Interviewer: An aspartate on a glycine-rich loop, just after a proline, marks this site on a CHRD domain-containing protein from Erythrobacteraceae. The binder is a nanobody, numbered sequentially along its chain.

The target: MRQFQNLARTSLVAASALALSACASYSANDPLDFGTRLAADLDGANEVPKLGDPDGSGDFLAALNAEGRMCYEMEARGTDLITAAHIHEGAAGVAGGVAAPLITPQLGQRANACTEIDAGLAQRILDNPGGFYVNLHNADYPAGAIRGQLRIVE

The starting nanobody: QVQLVESGGGLVQAGGSLRLSCAASGSISSYNFRGWYRQAPGKQRELVATIRDDGKTMYADSVKGRFTISRDNAKNTVYLQMNSLKPEDTAVYYCRHKQFRGYVSTVYWGQGTQVTVSS

Predicted starting complex, target first:
């Protein structure tokens, strides 16, 4: 491995040290490579007070920092056209208010976007991700087709 | 086109068991979602159980622990094993098949099979 003879020097750039070390591993190709990683497993069974789409599932992945920068991607499977997507504030089994809008996935494709949310909201999500959920709505399920609570992931 | 044929309904005493079958034929997509719904006289059709393309299941609360949905993809058939039947399970049971071709879904329904649970 001739190209790696300087690996010992690069280990000095433990990326976490830096606003500057962001440069060492900084990758414009992975929009989720920053902040804290979040996920939700979306399912119609998680909707309240009535069940959502019994065929519906999906996933949500995000990166969120304390300043409120959020980049995310998500997908829905087994549902008809998604017409709206949100982060809501509410524990599992609770229907809560909209905290932030999200873009919708197109049929058969992952949605992905970067946005700025209120820094106070970002702090609340990072402090208690399970108190927030993602859901996706469509015409058949206007209160929500699929839903999942946020969790921190590696 | 997809055609669905339900079978296995009938009259049974409370506490008994029945096994419903729903065979699908015609132009079956591999990306499909199967389920059972029921409709009692004077009531709206309600979900009983579903099984997804990946095998994950969902049940109405009223049947959890008593009913089991399963599928045999080689036969394009979905089953509902109904145990510990109660008079309130009396209904016409409909097989539902939802499939995608590309990104467009189509829902098909069977003709229904009567289940009657006597007390």
């Amino acid at each position: 491995m001739r190209q790696f003879q300087n690996l010992a020097r690069t280990s000095l750039v433990a990326a976490s040290a830096l606003a500057l070390s962001a440069c060492a591993s900084y990758s414009a190709n992975d929009p989720l490579d920053f902040g804290t990683r979040l996920a939700a497993d979306l399912d119609g069974a998680n909707e309240v007070p009535k069940l959502g789409d019994p065929d519906g599932s999906g996933d949500f992945l995000a990166a969120l920092n304390a300043e409120g920068r959020m980049c995310y991607e998500m997908e829905a499977r087994g549902t008809d056209l998604i017409t709206a997507a949100h982060i809501h504030e509410g524990a599992a089994g609770v229907a809560g208010g909209v905290a932030a809008p999200l873009i919708t996935p197109q049929l058969g494709q992952r949605a992905n976007a970067c946005t700025e949310i209120d820094a106070g909201l970002a702090q609340r999500i990072l402090d208690n991700p399970g108190g927030f959920y993602v859901n996706l709505h469509n015409a058949d399920y206007p209160a929500g087709a699929i839903r999942g609570q946020l969790r921190i992931v590696e | 086109q997809v055609q669905l044929v339900e079978s296995g309904g009938g009259l049974v005493q409370a506490g008994g068991s029945l096994r419903l079958s729903c065979a699908a034929s015609g132009s079956i997509s591999s990306y499909n979602f199967r389920g059972w719904y029921r409709q009692a006289p004077g009531k709206q059709r309600e979900l009983v159980a579903t099984i997804r393309d990946d095998g994950k299941t969902m049940y109405a609360d009223s049947v959890k622990g008593r009913f089991t949905i399963s599928r045999d993809n080689a036969k394009n058939t979905v089953y509902l094993q109904m145990n510990s039947l109660k008079p309130e399970d009396t209904a016409v049971y409909y097989c539902r098949h939802k499939q995608f071709r590309g990104y467009v879904s189509t829902v098909y329904w069977g003709q229904g099979t009567q289940v009657t649970v006597s007390s």

How do they meet?

Designer: That aspartate, target D55, forms salt bridges with binder R96 and K98, while binder F33 and R52 rest against it. Next door, target P54 lies against binder L47, T50 and M58. Every structure and binding effect here is computed from modelled interfaces, not measured.

Interviewer: The first round is F33→W + F100→A. F33, in CDR1, contacts target D55 and G78; F100, in CDR3, covers target G78 and T79. Is predicted binding stronger or weaker?

Designer: Weaker. W33 keeps the same partners, but A100 has no steady contact, and binder Y31 loses its hydrogen bond to the target's G78 backbone. Alanine is probably too short to cover that patch, though tryptophan may share the blame.

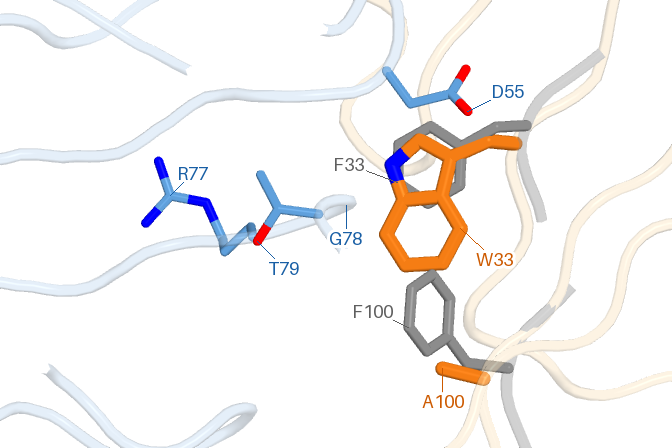
F33→W + F100→A beside target D55, R77, G78 and T79, with old side chains gray, new ones orange and target residues blue. Each close-up shows one of several predicted models, with close polar atoms joined by dashes; the text counts only contacts that most of the models share.

Interviewer: Should F33→R + F100→V, replacing the same rings, go into affinity maturation?

Designer: No, it seems to undermine predicted binding severely. The model finds no reliable pose, so there are no contacts to interpret. Arginine might crowd the positive charges already around target D55.

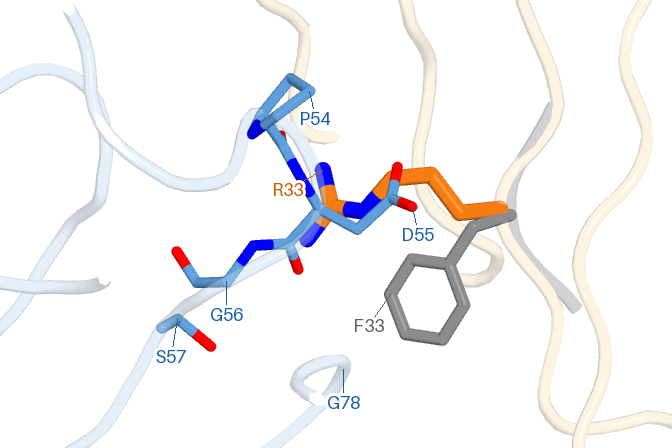
F33→R laid onto the earlier pose, near target P54, D55, G56 and G78.

Interviewer: Next is D54→G + Y103→R. Binder D54, in CDR2, grazes target R77, and Y103, in CDR3, leans on target L107. Does the modelled binder become less sticky?

Designer: Yes, less sticky. G54 makes no lasting contact, and R103 only brushes L107. A charged side chain is plausibly a poorer partner for leucine than an aromatic ring.

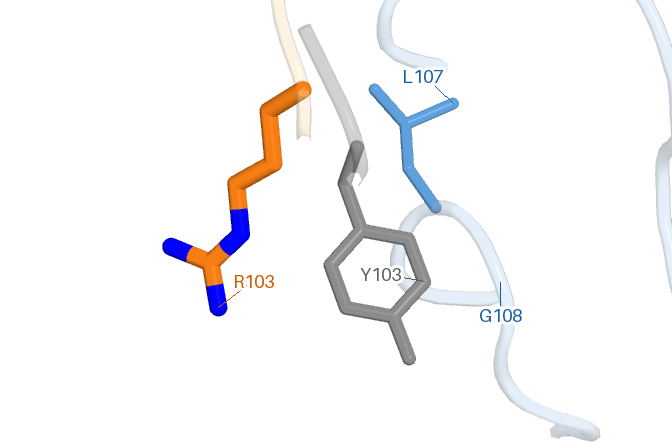
Y103→R beside target L107 and G108.

Interviewer: Take M58→F + F100→W. M58, in CDR2, sits against target A45 and P54, and F100 against G78 and T79. Stronger or weaker?

Designer: Much weaker, by prediction, with no trustworthy placement. Both mutations add rigid bulk, which these surfaces may not accommodate.

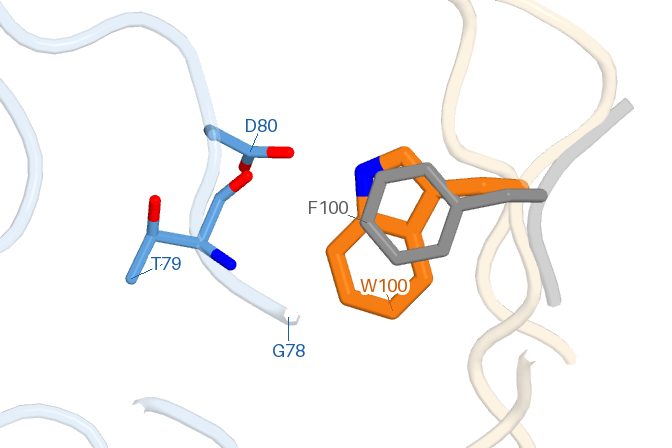
F100→W laid onto the earlier pose, near target G78, T79 and D80.

Interviewer: D54→G + M58→A trims the side chains touching target R77, A45 and P54. Is it worth carrying forward?

Designer: No, expected binding falls sharply and the pose is uncertain. D54→G did less harm alongside Y103→R, which casts suspicion on the alanine. It probably leaves target P54 poorly covered.

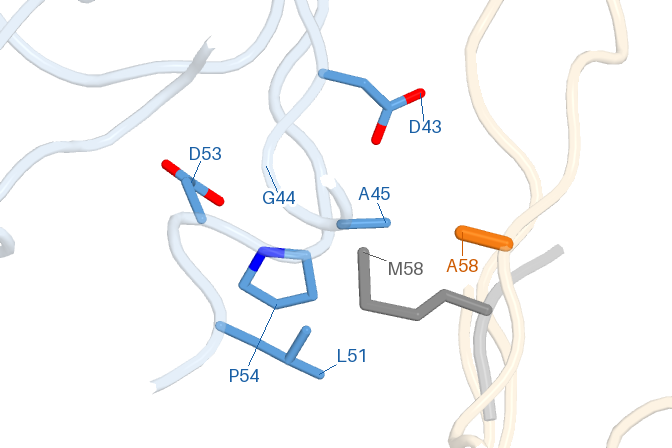
M58→A near target G44, A45, L51 and P54.

Interviewer: In F33→S + S105→T, the ring on target D55 and G78 is replaced, as is a CDR3 serine that hydrogen-bonds to target D80. Does the binder lose stickiness?

Designer: Yes, a great deal in the model, which cannot place it with confidence. Serine would offer D55 much less surface than a ring, but the threonine's effect can't be separated out.

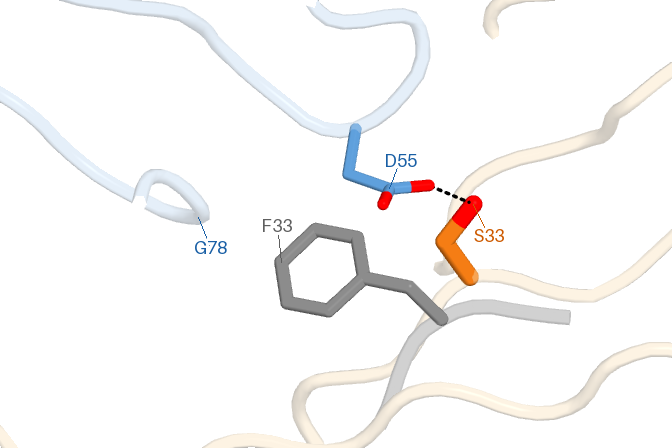
F33→S beside target D55 and G78.

Interviewer: M58→L + S105→Y alters the contact with target A45 and P54, and the hydrogen-bond partner of D80. Which word fits, stronger or weaker?

Designer: Weaker by a wide margin, as computed, and no dependable pose emerges. Leucine resembles methionine, whereas tyrosine is far larger than serine, so the tyrosine is the likelier culprit.

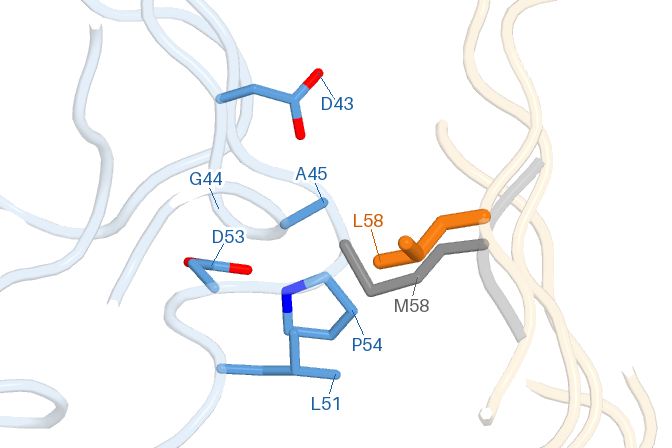
M58→L near target G44, A45, L51 and P54.

Interviewer: Should F33→Y + M58→Q be kept? The old residues lie against target D55 and G78, and A45 and P54, respectively.

Designer: No, predicted binding suffers badly, and the model can't settle on an arrangement. Glutamine would put a polar amide against a nonpolar patch, and tyrosine's hydroxyl may lack room.

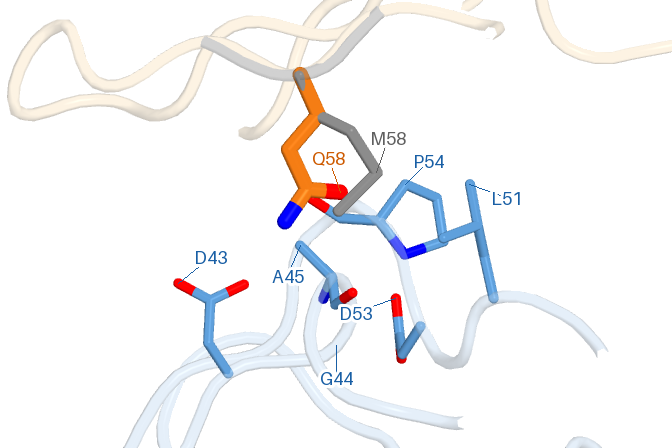
M58→Q laid onto the earlier pose, near target A45, L51 and P54.

Interviewer: Now D53→W + K56→Y, in CDR2. Binder D53 forms a salt bridge with target R77, and binder K56 with target D43. Less sticky?

Designer: Yes, far less in the prediction, with no credible pose. Aromatic rings can't reproduce those charge pairings, which may explain it. The starting nanobody remains the current lead.

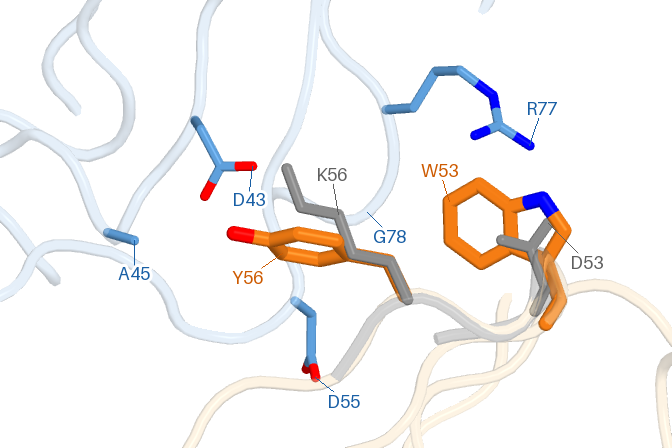
D53→W + K56→Y laid onto the earlier pose, near target D43 and R77.

Interviewer: Consider R52→K + M58→L. R52, in CDR2, forms a salt bridge with target D43, rests on D55 and hydrogen-bonds to the backbone of P54 and G56. M58 touches A45 and P54. Stronger or weaker?

Designer: Stronger, the model predicts, so this becomes the current lead. K52 keeps the D43 salt bridge and lies against target D55 and G56, while L58 retains A45 and P54. The arginine's backbone hydrogen bonds disappear, as does binder T50's to P54, so the contacts don't explain the gain. Perhaps the slimmer lysine fits the loop more easily. Leucine at 58 is at least tolerable, which adds to the suspicion on S105→Y.

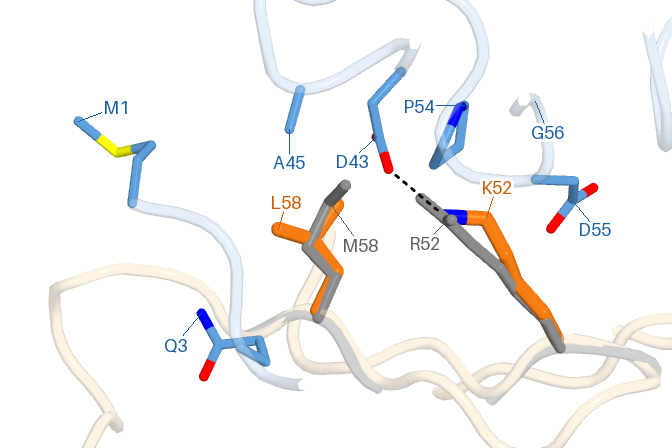
R52→K + M58→L, with the old binder laid onto the new pose, near target D43, A45, P54, D55 and G56.

Interviewer: Should F33→E + R96→P join that lead? F33 contacts target D55 and G78, and R96, in CDR3, pairs with D55's charge.

Designer: No, it looks very damaging to predicted binding, and the placement is unreliable. Glutamate would bring a negative charge toward D55 just as a positive one leaves. Proline may also distort the base of CDR3.

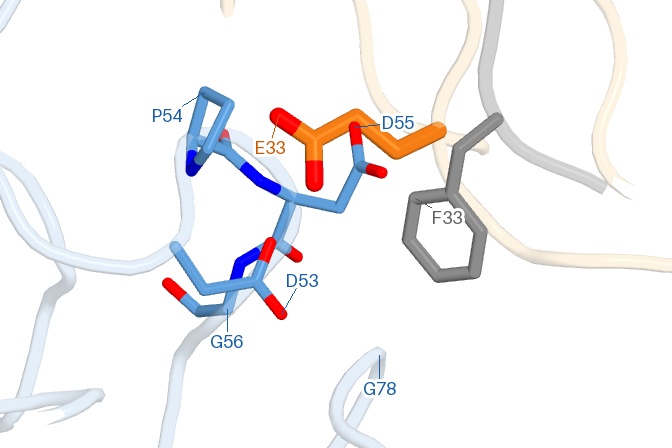
F33→E laid onto the earlier pose, near target D53, P54, D55 and G78.

Interviewer: How about D54→S + K56→F? Binder D54 has no steady contact in the current lead, and K56 pairs with target D43. Does stickiness drop?

Designer: Yes, steeply in the model, without a convincing pose. Again an aromatic ring replaces that lysine, perhaps sitting poorly beside the acid, though the serine could also affect CDR2's shape.

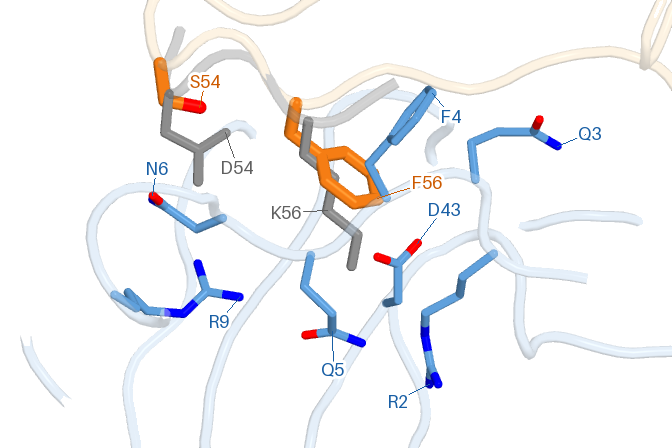
D54→S + K56→F laid onto the earlier pose, with target D43 and residues near the target's N-terminus.

Interviewer: Y31→D + K56→G changes a CDR1 tyrosine that hydrogen-bonds to the target's G78 backbone, and the same lysine at D43. Stronger or weaker?

Designer: Predicted to be weaker. D31 only skims target R77, and G56 of the binder has no stable contact. The new acid apparently fails to make up for the lost interactions.

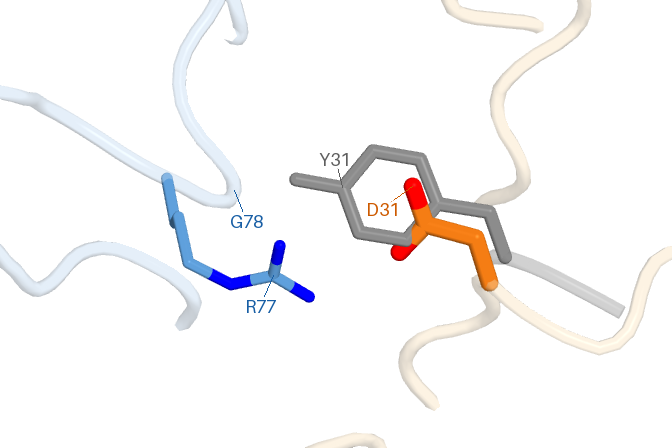
Y31→D beside target R77 and G78.

Interviewer: Does L58→W + R96→H belong in the maturation set? L58 covers target A45 and P54, and R96 bridges to D55.

Designer: No, it seems to reduce modelled binding. W58 touches A45 but loses P54, and H96 hardly reaches D55. Histidine is shorter than arginine and mostly uncharged, so it is probably a poor substitute.

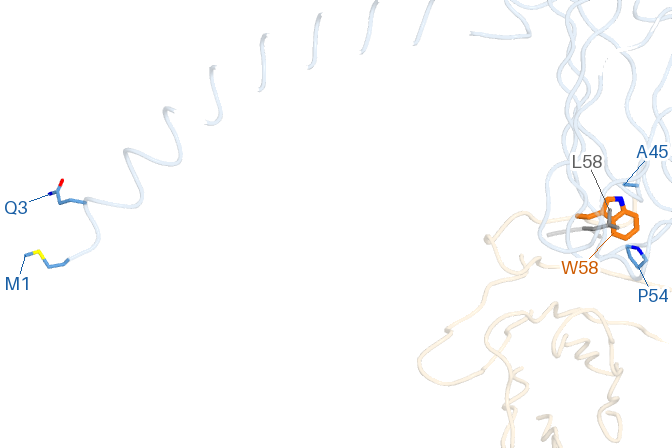
L58→W near target A45 and P54.

Interviewer: Then F33→H + L58→M. F33 lies against target D55 and G78, and L58 against A45 and P54. Does the binder become less sticky?

Designer: No, it is predicted to become stickier, and this is now the current lead. H33 rests on target D55 and hydrogen-bonds to it, while M58 spreads across G44, A45, L51 and P54. The pose shifts. Binder K52 trades its packing on target G56 for a backbone hydrogen bond, Y31 loses its bond to G78, and K56 its salt bridge to D43. Histidine plausibly offers a compact ring with a donor for the acid, and flexible methionine may follow the surface better, but neither earns the credit alone.

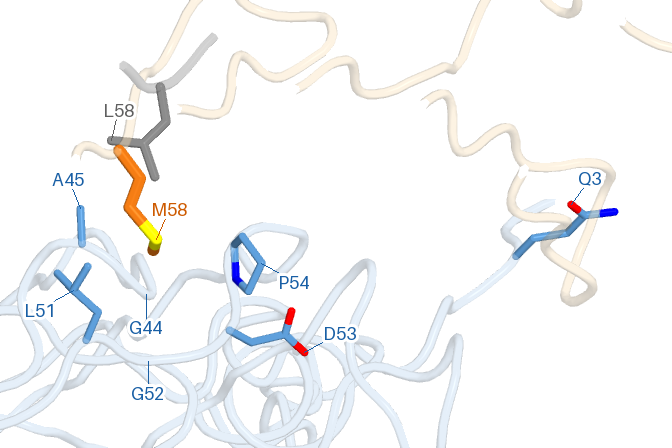
L58→M near target G44, A45, L51 and P54.

Interviewer: M58→I + R96→N changes the residue covering target G44, A45, L51 and P54, and the arginine paired with D55. Stronger or weaker?

Designer: Far weaker in the prediction, with no well-defined pose, so the current lead stays. Asparagine lacks arginine's charge and reach, and isoleucine branches close to the backbone, which may hinder its fit.

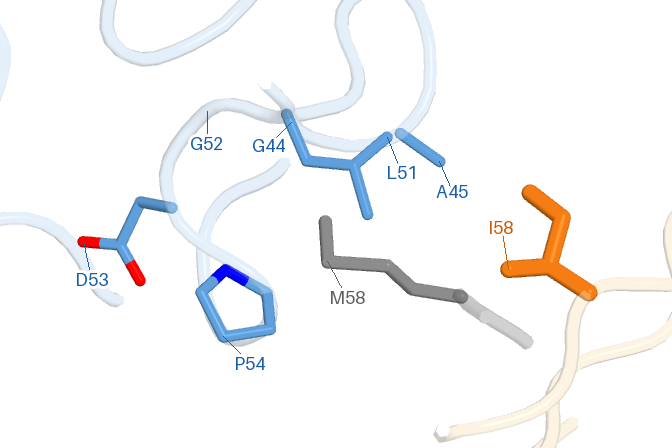
M58→I near target G44, A45, L51 and P54.

Interviewer: Which design comes out best overall?

Designer: The one carrying F33→H + R52→K, with methionine back at 58. Its modelled interface is confident, and its predicted binding is far better than the starting nanobody's.

Its sequence: QVQLVESGGGLVQAGGSLRLSCAASGSISSYNHRGWYRQAPGKQRELVATIKDDGKTMYADSVKGRFTISRDNAKNTVYLQMNSLKPEDTAVYYCRHKQFRGYVSTVYWGQGTQVTVSS

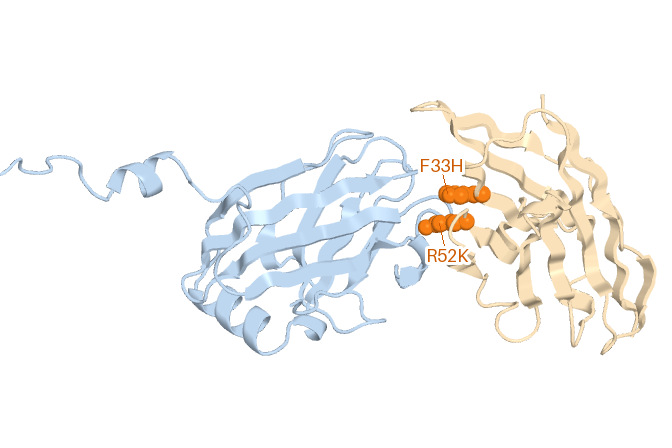
The whole final complex, target pale blue and binder pale orange, with side chains that differ from the start as orange spheres.

Interviewer: What does this target want from a binder?

Designer: The predictions favor surrounding target D55 with positive charges and a hydrogen-bond donor: binder R96, K98 and H33. They favor lysine at 52, reaching target D43 and the G56 backbone. Target P54 suits a close, largely nonpolar cover from binder L47, T50 and position 58, where methionine or leucine can serve. The aromatic F100 and Y103 rest on target G78 and G108.

The predictions disfavor removing the charge at binder 96, putting acid near target D55, placing aromatic rings at 56 or 58, and making 58 tiny or polar. Every mutation came paired with another, so these preferences are inferences about predicted binding.